The target is a bacterial mRNA interferase, or possibly one domain of it. The site is a group of strands and adjoining loops, where hydrophobic side chains lie among charged ones.

Target sequence: MRRGEIWLARLNPNTGAEAGKVRPVLILLNDALLATGMSPVLCIPLTSKLYKNLAGLRIAIAPRGLLLKPCYAMPEQARALDRNRFGEGSLATLTNAEMAQVEKLFIAACGMAQYLIPQH

Starting minibinder, 94 residues: SRLEELLKEFKDNPDKREEVMKKIEDLLESRKGDLAFLEDFGRKVMDFVYSMALDGEFSVKNFDAFMKVMRKLKKYAKKLGADDEFFKRFNFFN

Predicted starting complex, target first:
């Protein structure tokens, strides 16, 4: 498990009555912390659905590896998941450019846009 | 194919998912001696699993049921002498 990999994960129900869901998630936790065996693991869920009013909060991920259709990272829905909730091995990996976009939107979603470095 | 029809029925009919899963399991059992069938079956099931997970409509119960099917598939393929190349396609969901 490394930062920038996509894994299937079992997510908790949104409400107490709902069944849990399985969804692809992007590993966001630092590789040094991952190497210590730290749990839970900070991750960002993916979706196949793009709502126009949320397009500015989505990072598009082209099909690759086992991701057979376009999908989007949802950085505002970041969460920590116990390691036992992850499936087996990675499905795909983001490029450095894609990770940079995820990081920018995650920082902005946290109200920390003043820490962003301009990209050229 | 019969599997593609069952997977579509699974997706389109939430109320019949346990029934359809049994049919999928029965299909695997009926062809467990055919390595070429097992390879095609496994690929189609995993493609479906990833698509359903991306759509956000894939319960933990249904995911675990498909992973049970995939574990059986791997066991049958091993008994048929499948090489390491066969299993590389499925190593990410042991």
């Amino acid at each position: 498990m490394r930062r920038g990999e996509i894994w299937l994960a079992r997510l908790n129900p949104n409400t107490g009555a709902e069944a849990g869901k399985v969804r692809p998630v992007l590993i966001l936790l630092n590789d040094a912390l991952l190497a210590t065996g730290m749990s839970p693991v900070l991750c960002i869920p993916l979706t196949s659905k793009l709502y126009k009013n949320l397009a500015g909060l989505r990072i598009a991920i082209a099909p690759r590896g086992l991701l057979l259709k376009p999908c989007y990272a949802m950085p505002e829905q970041a969460r920590a998941l116990d390691r036992n909730r992850f499936g087996e091995g990675s499905l795909a990996t983001l490029t450095n450019a894609e990770m940079a976009q995820v990081e920018k939107l995650f920082i902005a979603a946290c109200g920390m846009a003043q820490y962003l470095i301009p990209q050229h | 194919s019969r599997l593609e029809e069952l997977l579509k029925e699974f997706k389109d009919n939430p109320d019949k998912r346990e029934e359809v899963m049994k049919k999928i399991e029965d299909l695997l059992e009926s062809r467990k001696g055919d390595l070429a069938f097992l390879e095609d079956f496994g690929r189609k099931v995993m493609d479906f699993v990833y698509s359903m997970a991306l759509d956000g409509e894939f319960s933990v119960k249904n995911f675990d049921a498909f992973m049970k099917v995939m574990r059986k598939l791997k066991k049958y393929a091993k008994k048929l002498g499948a090489d390491d190349e066969f299993f590389k396609r499925f190593n990410f969901f042991n």

On the target, the strands supply L8, R10, K21 to P24, L46, T47, C71 and L91, and the loops supply G20, S48, K49, L66 to K69 and G87 to S90. Every structure here is predicted, and every change in binding is computed, not measured. The starting design is the first lead, though it has no reliable pose on the target. All edits are to the binder.

Mutant 1 is S51→Q + F92→T, in helix 3 and the C-terminal loop, where no contacts can be assigned. It ranks level with the start and is set aside. Its placement is also uncertain, so there is no interface to interpret.

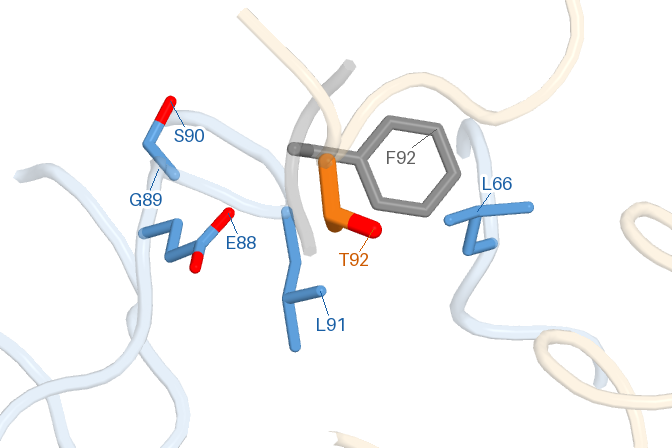
F92→T near target L66 and E88 to L91, with the old side chain gray, the new one orange and target residues blue. Throughout, dashed lines are the polar contacts of just the one model drawn; the text counts only contacts that most of the models share.

Mutant 2, L54→K + F92→W, changes the same two segments, again with no contacts to go on. It ranks lower. With no dependable pose, the cause is unclear and neither edit can be singled out.

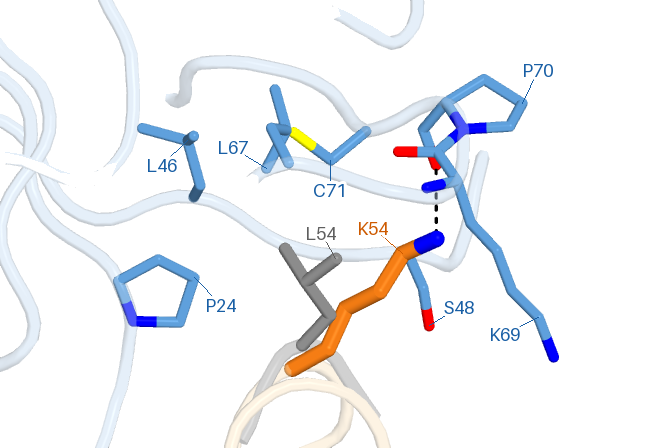
L54→K with target P24, L46, S48, L67 and K69 to C71.

Mutant 3 is N91→G, replacing a C-terminal loop asparagine whose partners are undefined. The edit is predicted to boost binding, and this becomes the current lead. The binder now has a defined pose, with G91 grazing target L66, E88, G89 and S90. Glycine's small size and backbone freedom may let the tail settle against the target.

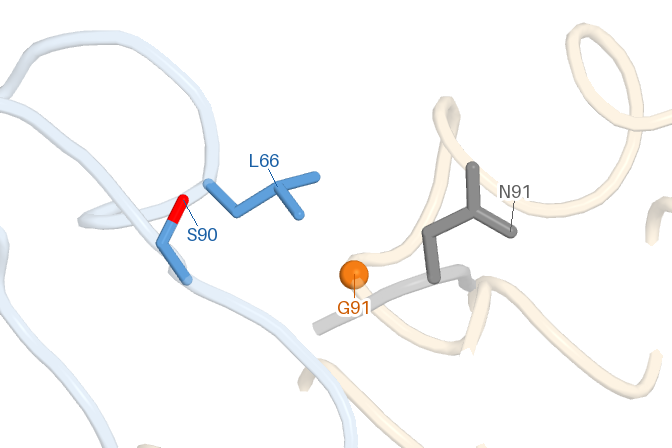
N91→G near target L66 and S90, with the old binder laid onto the new pose.

Mutant 4, R71→K, alters a helix 4 arginine that forms a salt bridge with target E88. The swap is predicted to be harmless, but is not kept. Lysine finds no lasting partner, which suggests the bridge contributes little.

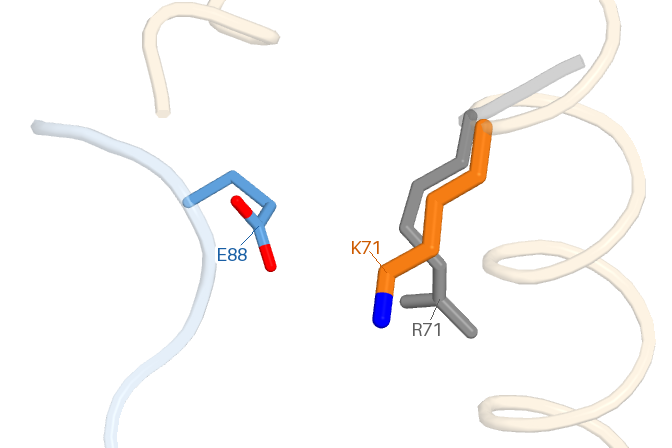
R71→K with target E88.

Mutant 5 is Y50→E in helix 3, where the tyrosine rests against target P24, L67 and L91. Predicted affinity is far lower. The binder can no longer be placed reliably, probably because a carboxylate is costly to bury among proline and leucines.

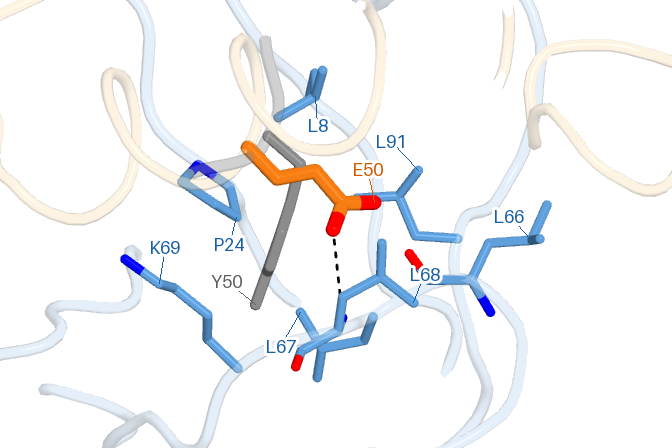
Y50→E with target L8, P24, L66 to K69 and L91.

Mutant 6 is D47→P + D55→T, both in helix 3. D47 lies against target L68, while D55 hydrogen-bonds to target S48 and pairs with the charge of K69. The rank is essentially unchanged, and the current lead stays. P47 only skims target L68, and T55 skims S48 and K49. At target E88, binder M67 gains packing and F93 a backbone hydrogen bond, while N94 loses a hydrogen bond. These gains may offset the losses.

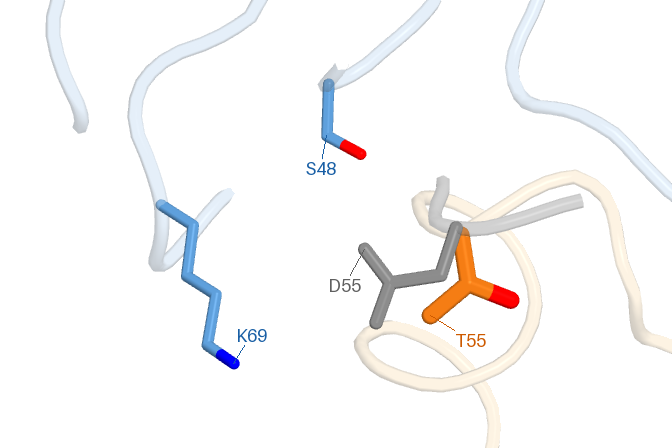
D55→T with target S48 and K69.

Mutant 7, R89→V, changes a helix 5 residue in marginal contact with target L66. It ranks lower. Valine makes the same faint contact, so the interface does not explain the drop.

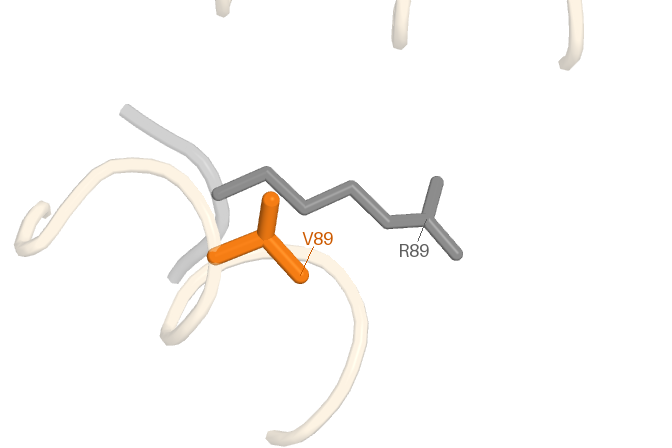
R89→V, with no target residue close enough to draw.

Mutant 8 is F58→L, in the loop after helix 3, where the binder backbone hydrogen-bonds to that of target V22. Predicted affinity is far higher, and the edit joins N91→G in the current lead. L58 keeps the bond and adds packing against V22, while binder A53 gains contact with target P24. Leucine seems to fit where the larger ring does not, letting the neighboring helix seat more closely.

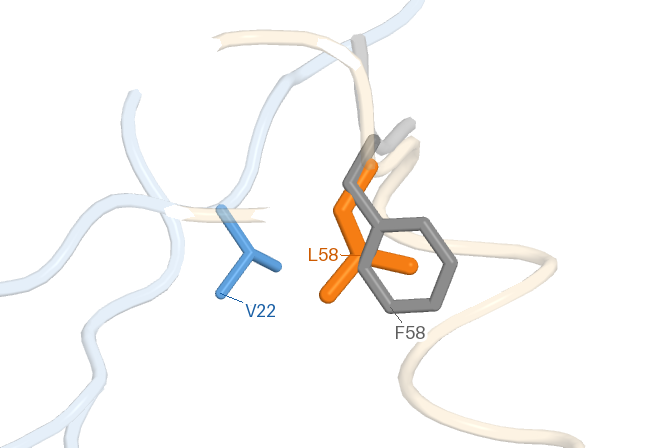
F58→L with target V22.

Mutant 9, L58→R, replaces that leucine, which both bonds to and leans on target V22. It ranks far lower. No reliable pose remains; a long, charged side chain probably suits this nonpolar contact poorly.

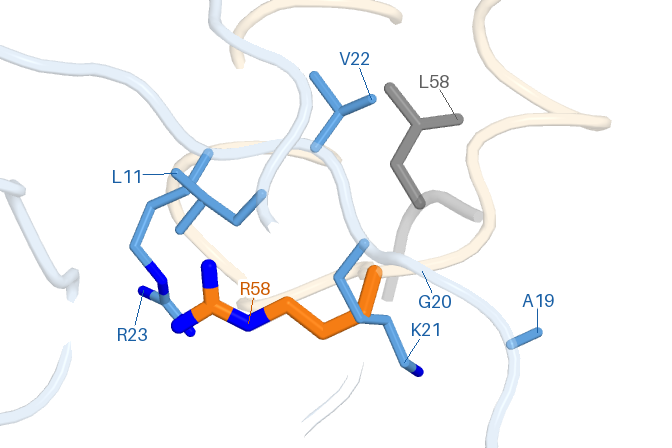
L58→R, laid onto the earlier design's pose, with target L11 and A19 to R23.

Mutant 10 is F90→V + G91→N. F90, in helix 5, brushes target L66 and L91, and G91 shares a backbone hydrogen bond with target G89. The pair is predicted to diminish binding. V90 has no stable contact, and N91 meets target L66 but lacks the G89 bond. Binder Y50 also shifts from target P24 and L67 to L8 and L66. The result fits a preference for glycine at 91, though the valine may share the blame.

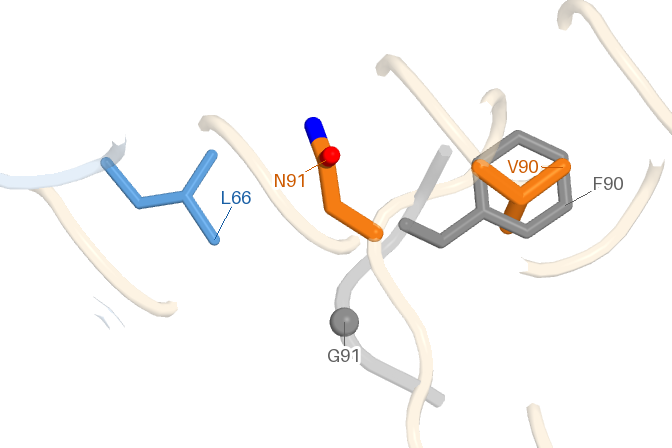
F90→V + G91→N near target L66, with the old binder laid onto the new pose.

Mutant 11, F90→Y, adds a hydroxyl to the ring that lightly touches target L66 and L91. This is predicted to be harmful. Y90 packs against L66 and binder R71 bridges to target E88, but binder A53 loses target P24 and binder N94 loses its hold on E88. Accommodating the hydroxyl may disturb the wider fit.

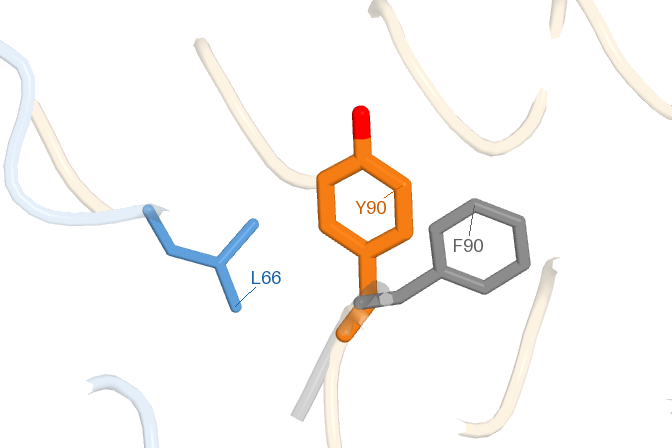
F90→Y with target L66.

Mutant 12 is D55→Q, at the aspartate that hydrogen-bonds to target S48 and forms a salt bridge with K69. Predicted affinity is lower. Glutamine hardly reaches either, and binder A53 loses target P24. The lost polar contacts are a likely cause; threonine also gave them up in mutant 6, but came with a second edit and gains elsewhere.

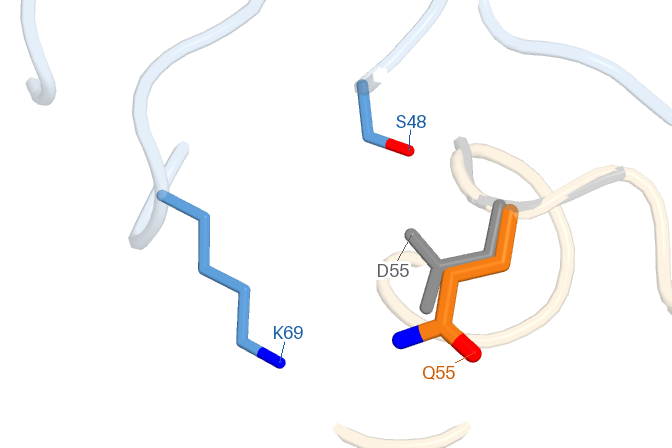
D55→Q with target S48 and K69.

Mutant 13, M46→V, shortens a helix 3 side chain that just reaches target L8, L66 and L91. It ranks far below the current lead. Valine makes no steady contact, binder F92 moves from target E88 to L8 and L91, and binder A53 and F93 lose packing. Methionine may fill space that keeps the helix and tail arranged, despite its slight direct contact.

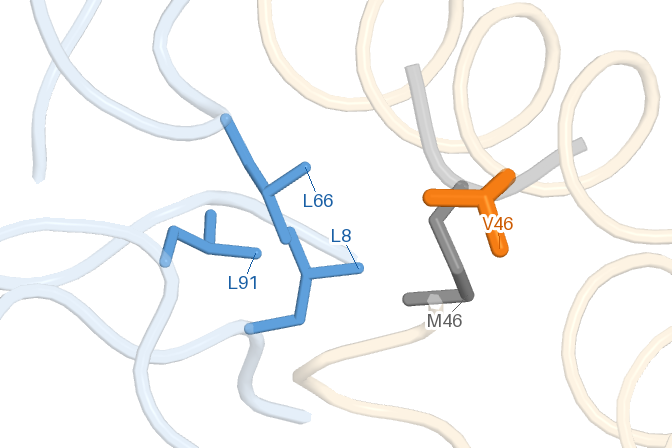
M46→V with target L8, L66 and L91.

Mutant 14 is D47→S + Y50→A in helix 3, where D47 meets target L68 and Y50 covers target P24, L67 and L91. It ranks far higher, and both edits enter the current lead. S47 retains L68, while A50 only grazes the hydrophobic patch. Binder L54 trades packing on target S48 for another hydrogen bond to it, and binder F90 settles against target L66. Removing the ring may allow closer seating without the charge that glutamate brought, but the two edits cannot be credited separately.

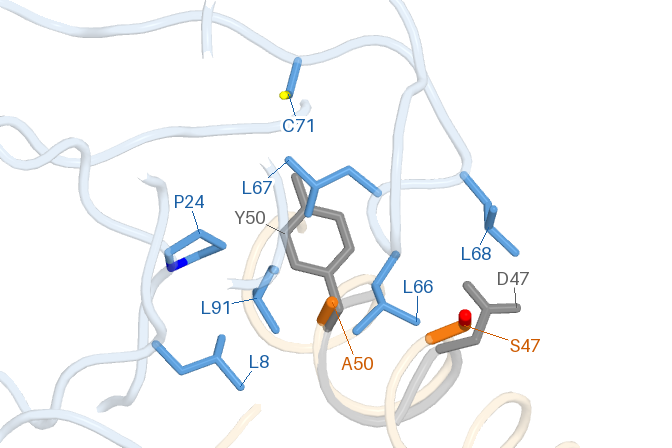
D47→S + Y50→A with target L8, P24, L66 to L68, C71 and L91.

Mutant 15 is L54→I + G91→Y. L54, in helix 3, nestles among target P24, L46, T47, K69 and C71, with its backbone bonded to S48; G91 bonds to the backbone of target G89. The pair is predicted to diminish binding sharply. I54 keeps a backbone bond but packs only against S48 and L67, while Y91 loses G89 and merely skims E88. Binder K11 also comes near the like-charged target K69. Poor fit at either position could account for the fall.

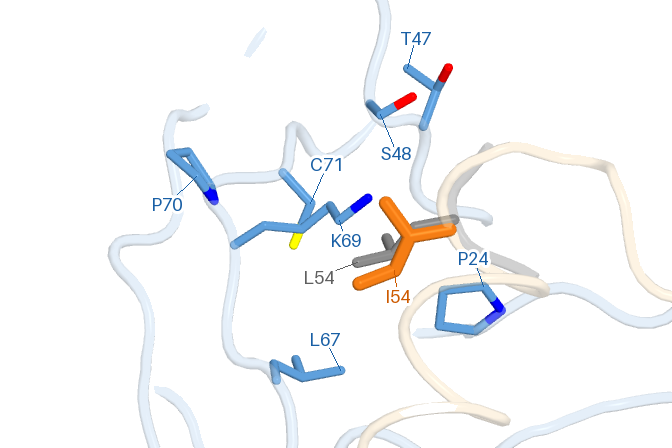
L54→I with target P24, T47, S48, L67 and K69 to C71.

Mutant 16, G56→K + F92→I, edits two loop positions: G56 lightly touches target K21 and R23, and F92 lies against target E88. It ranks lower. I92 keeps that contact, while K56 presses a positive charge against R23. Repulsion is a plausible cause, although the lysine is not tested alone.

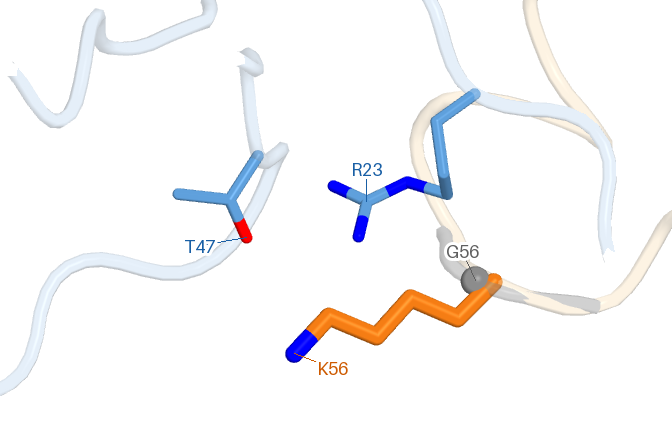
G56→K with target R23 and T47.

Mutant 17 is L54→V + F63→V. L54 occupies the pocket around target P24, L46 and C71, and F63, in helix 4, spans target L8, R10 and V22. Predicted affinity is much lower. V54 retains the pocket contacts, but V63 reaches only V22, and binder A53, L58 and V60 lose packing along target K21 to R23. Losing the ring may loosen this side of the interface, though the shorter residue at 54 could contribute.

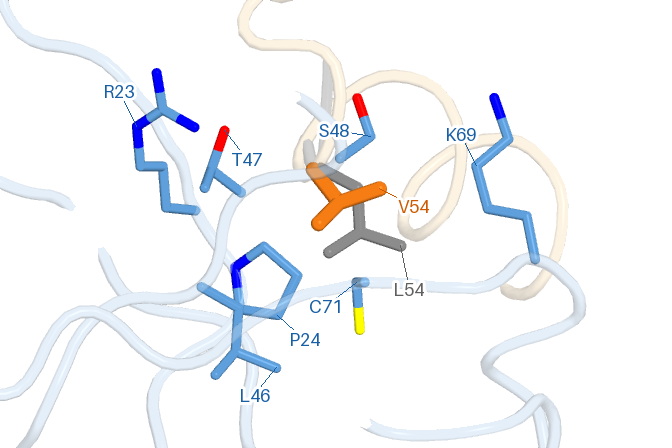
L54→V with target R23, P24, L46 to S48, K69 and C71.

Mutant 18, F92→M, replaces the loop phenylalanine resting on target E88. The edit is predicted to be neutral and is not carried forward. Methionine keeps the contact and binder F93 picks up target W7, so a ring at 92 appears dispensable.

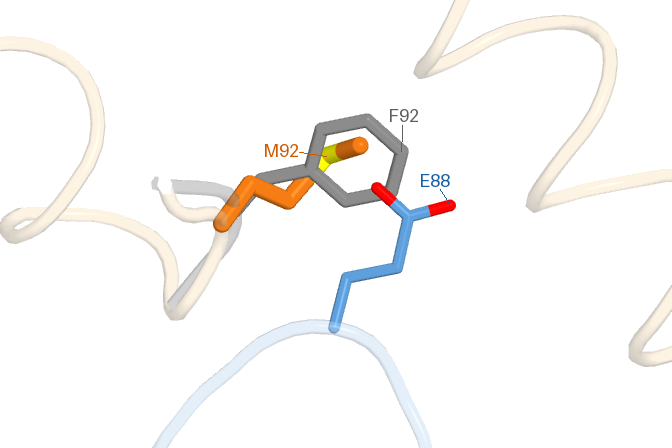
F92→M with target E88.

The best design overall is mutant 14, which carries D47→S + Y50→A + F58→L + N91→G. It ranks far higher than the start, and its interface is predicted with confidence.

Final sequence: SRLEELLKEFKDNPDKREEVMKKIEDLLESRKGDLAFLEDFGRKVMSFVASMALDGELSVKNFDAFMKVMRKLKKYAKKLGADDEFFKRFGFFN

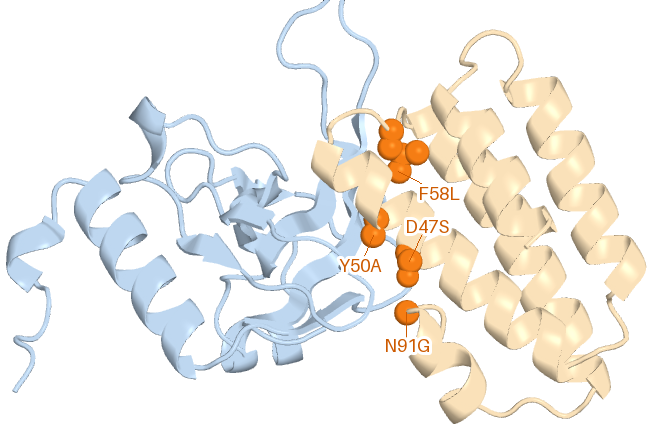
The final complex, with the target pale blue, the binder pale orange and side chains that differ from the start as orange spheres.

The predictions favor a binder that fits hydrophobic side chains closely to the target's strands. Binder A53 lies along target V22 to R23 and P24, L54 sits among P24, L46 and C71, L58 meets V22, and F63 spans L8, R10 and V22. The clearest preference is at 58, where leucine ranks far above phenylalanine and arginine. Small residues at 47 and 50 are favored as a pair, along with methionine at 46, arginine at 89, phenylalanine at 90 and glycine at 91.

Backbone hydrogen bonds secure the modelled interface, joining binder 54, 58, 60 and 91 to target S48, V22, G20 and G89, respectively. Binder D55 and S51 engage target K69, and binder D64 pairs with target R10, though that salt bridge is untested. Binder positions 71 and 92 tolerate conservative swaps. The predictions argue against glutamate at 50, arginine at 58, glutamine at 55, tyrosine at 90 and valine at 46 or 89. Less certainly, because the edits come in pairs, they also disfavor replacing L54, shrinking F63, adding a bulky ring at 91, or placing a positive charge at 56 beside target R23.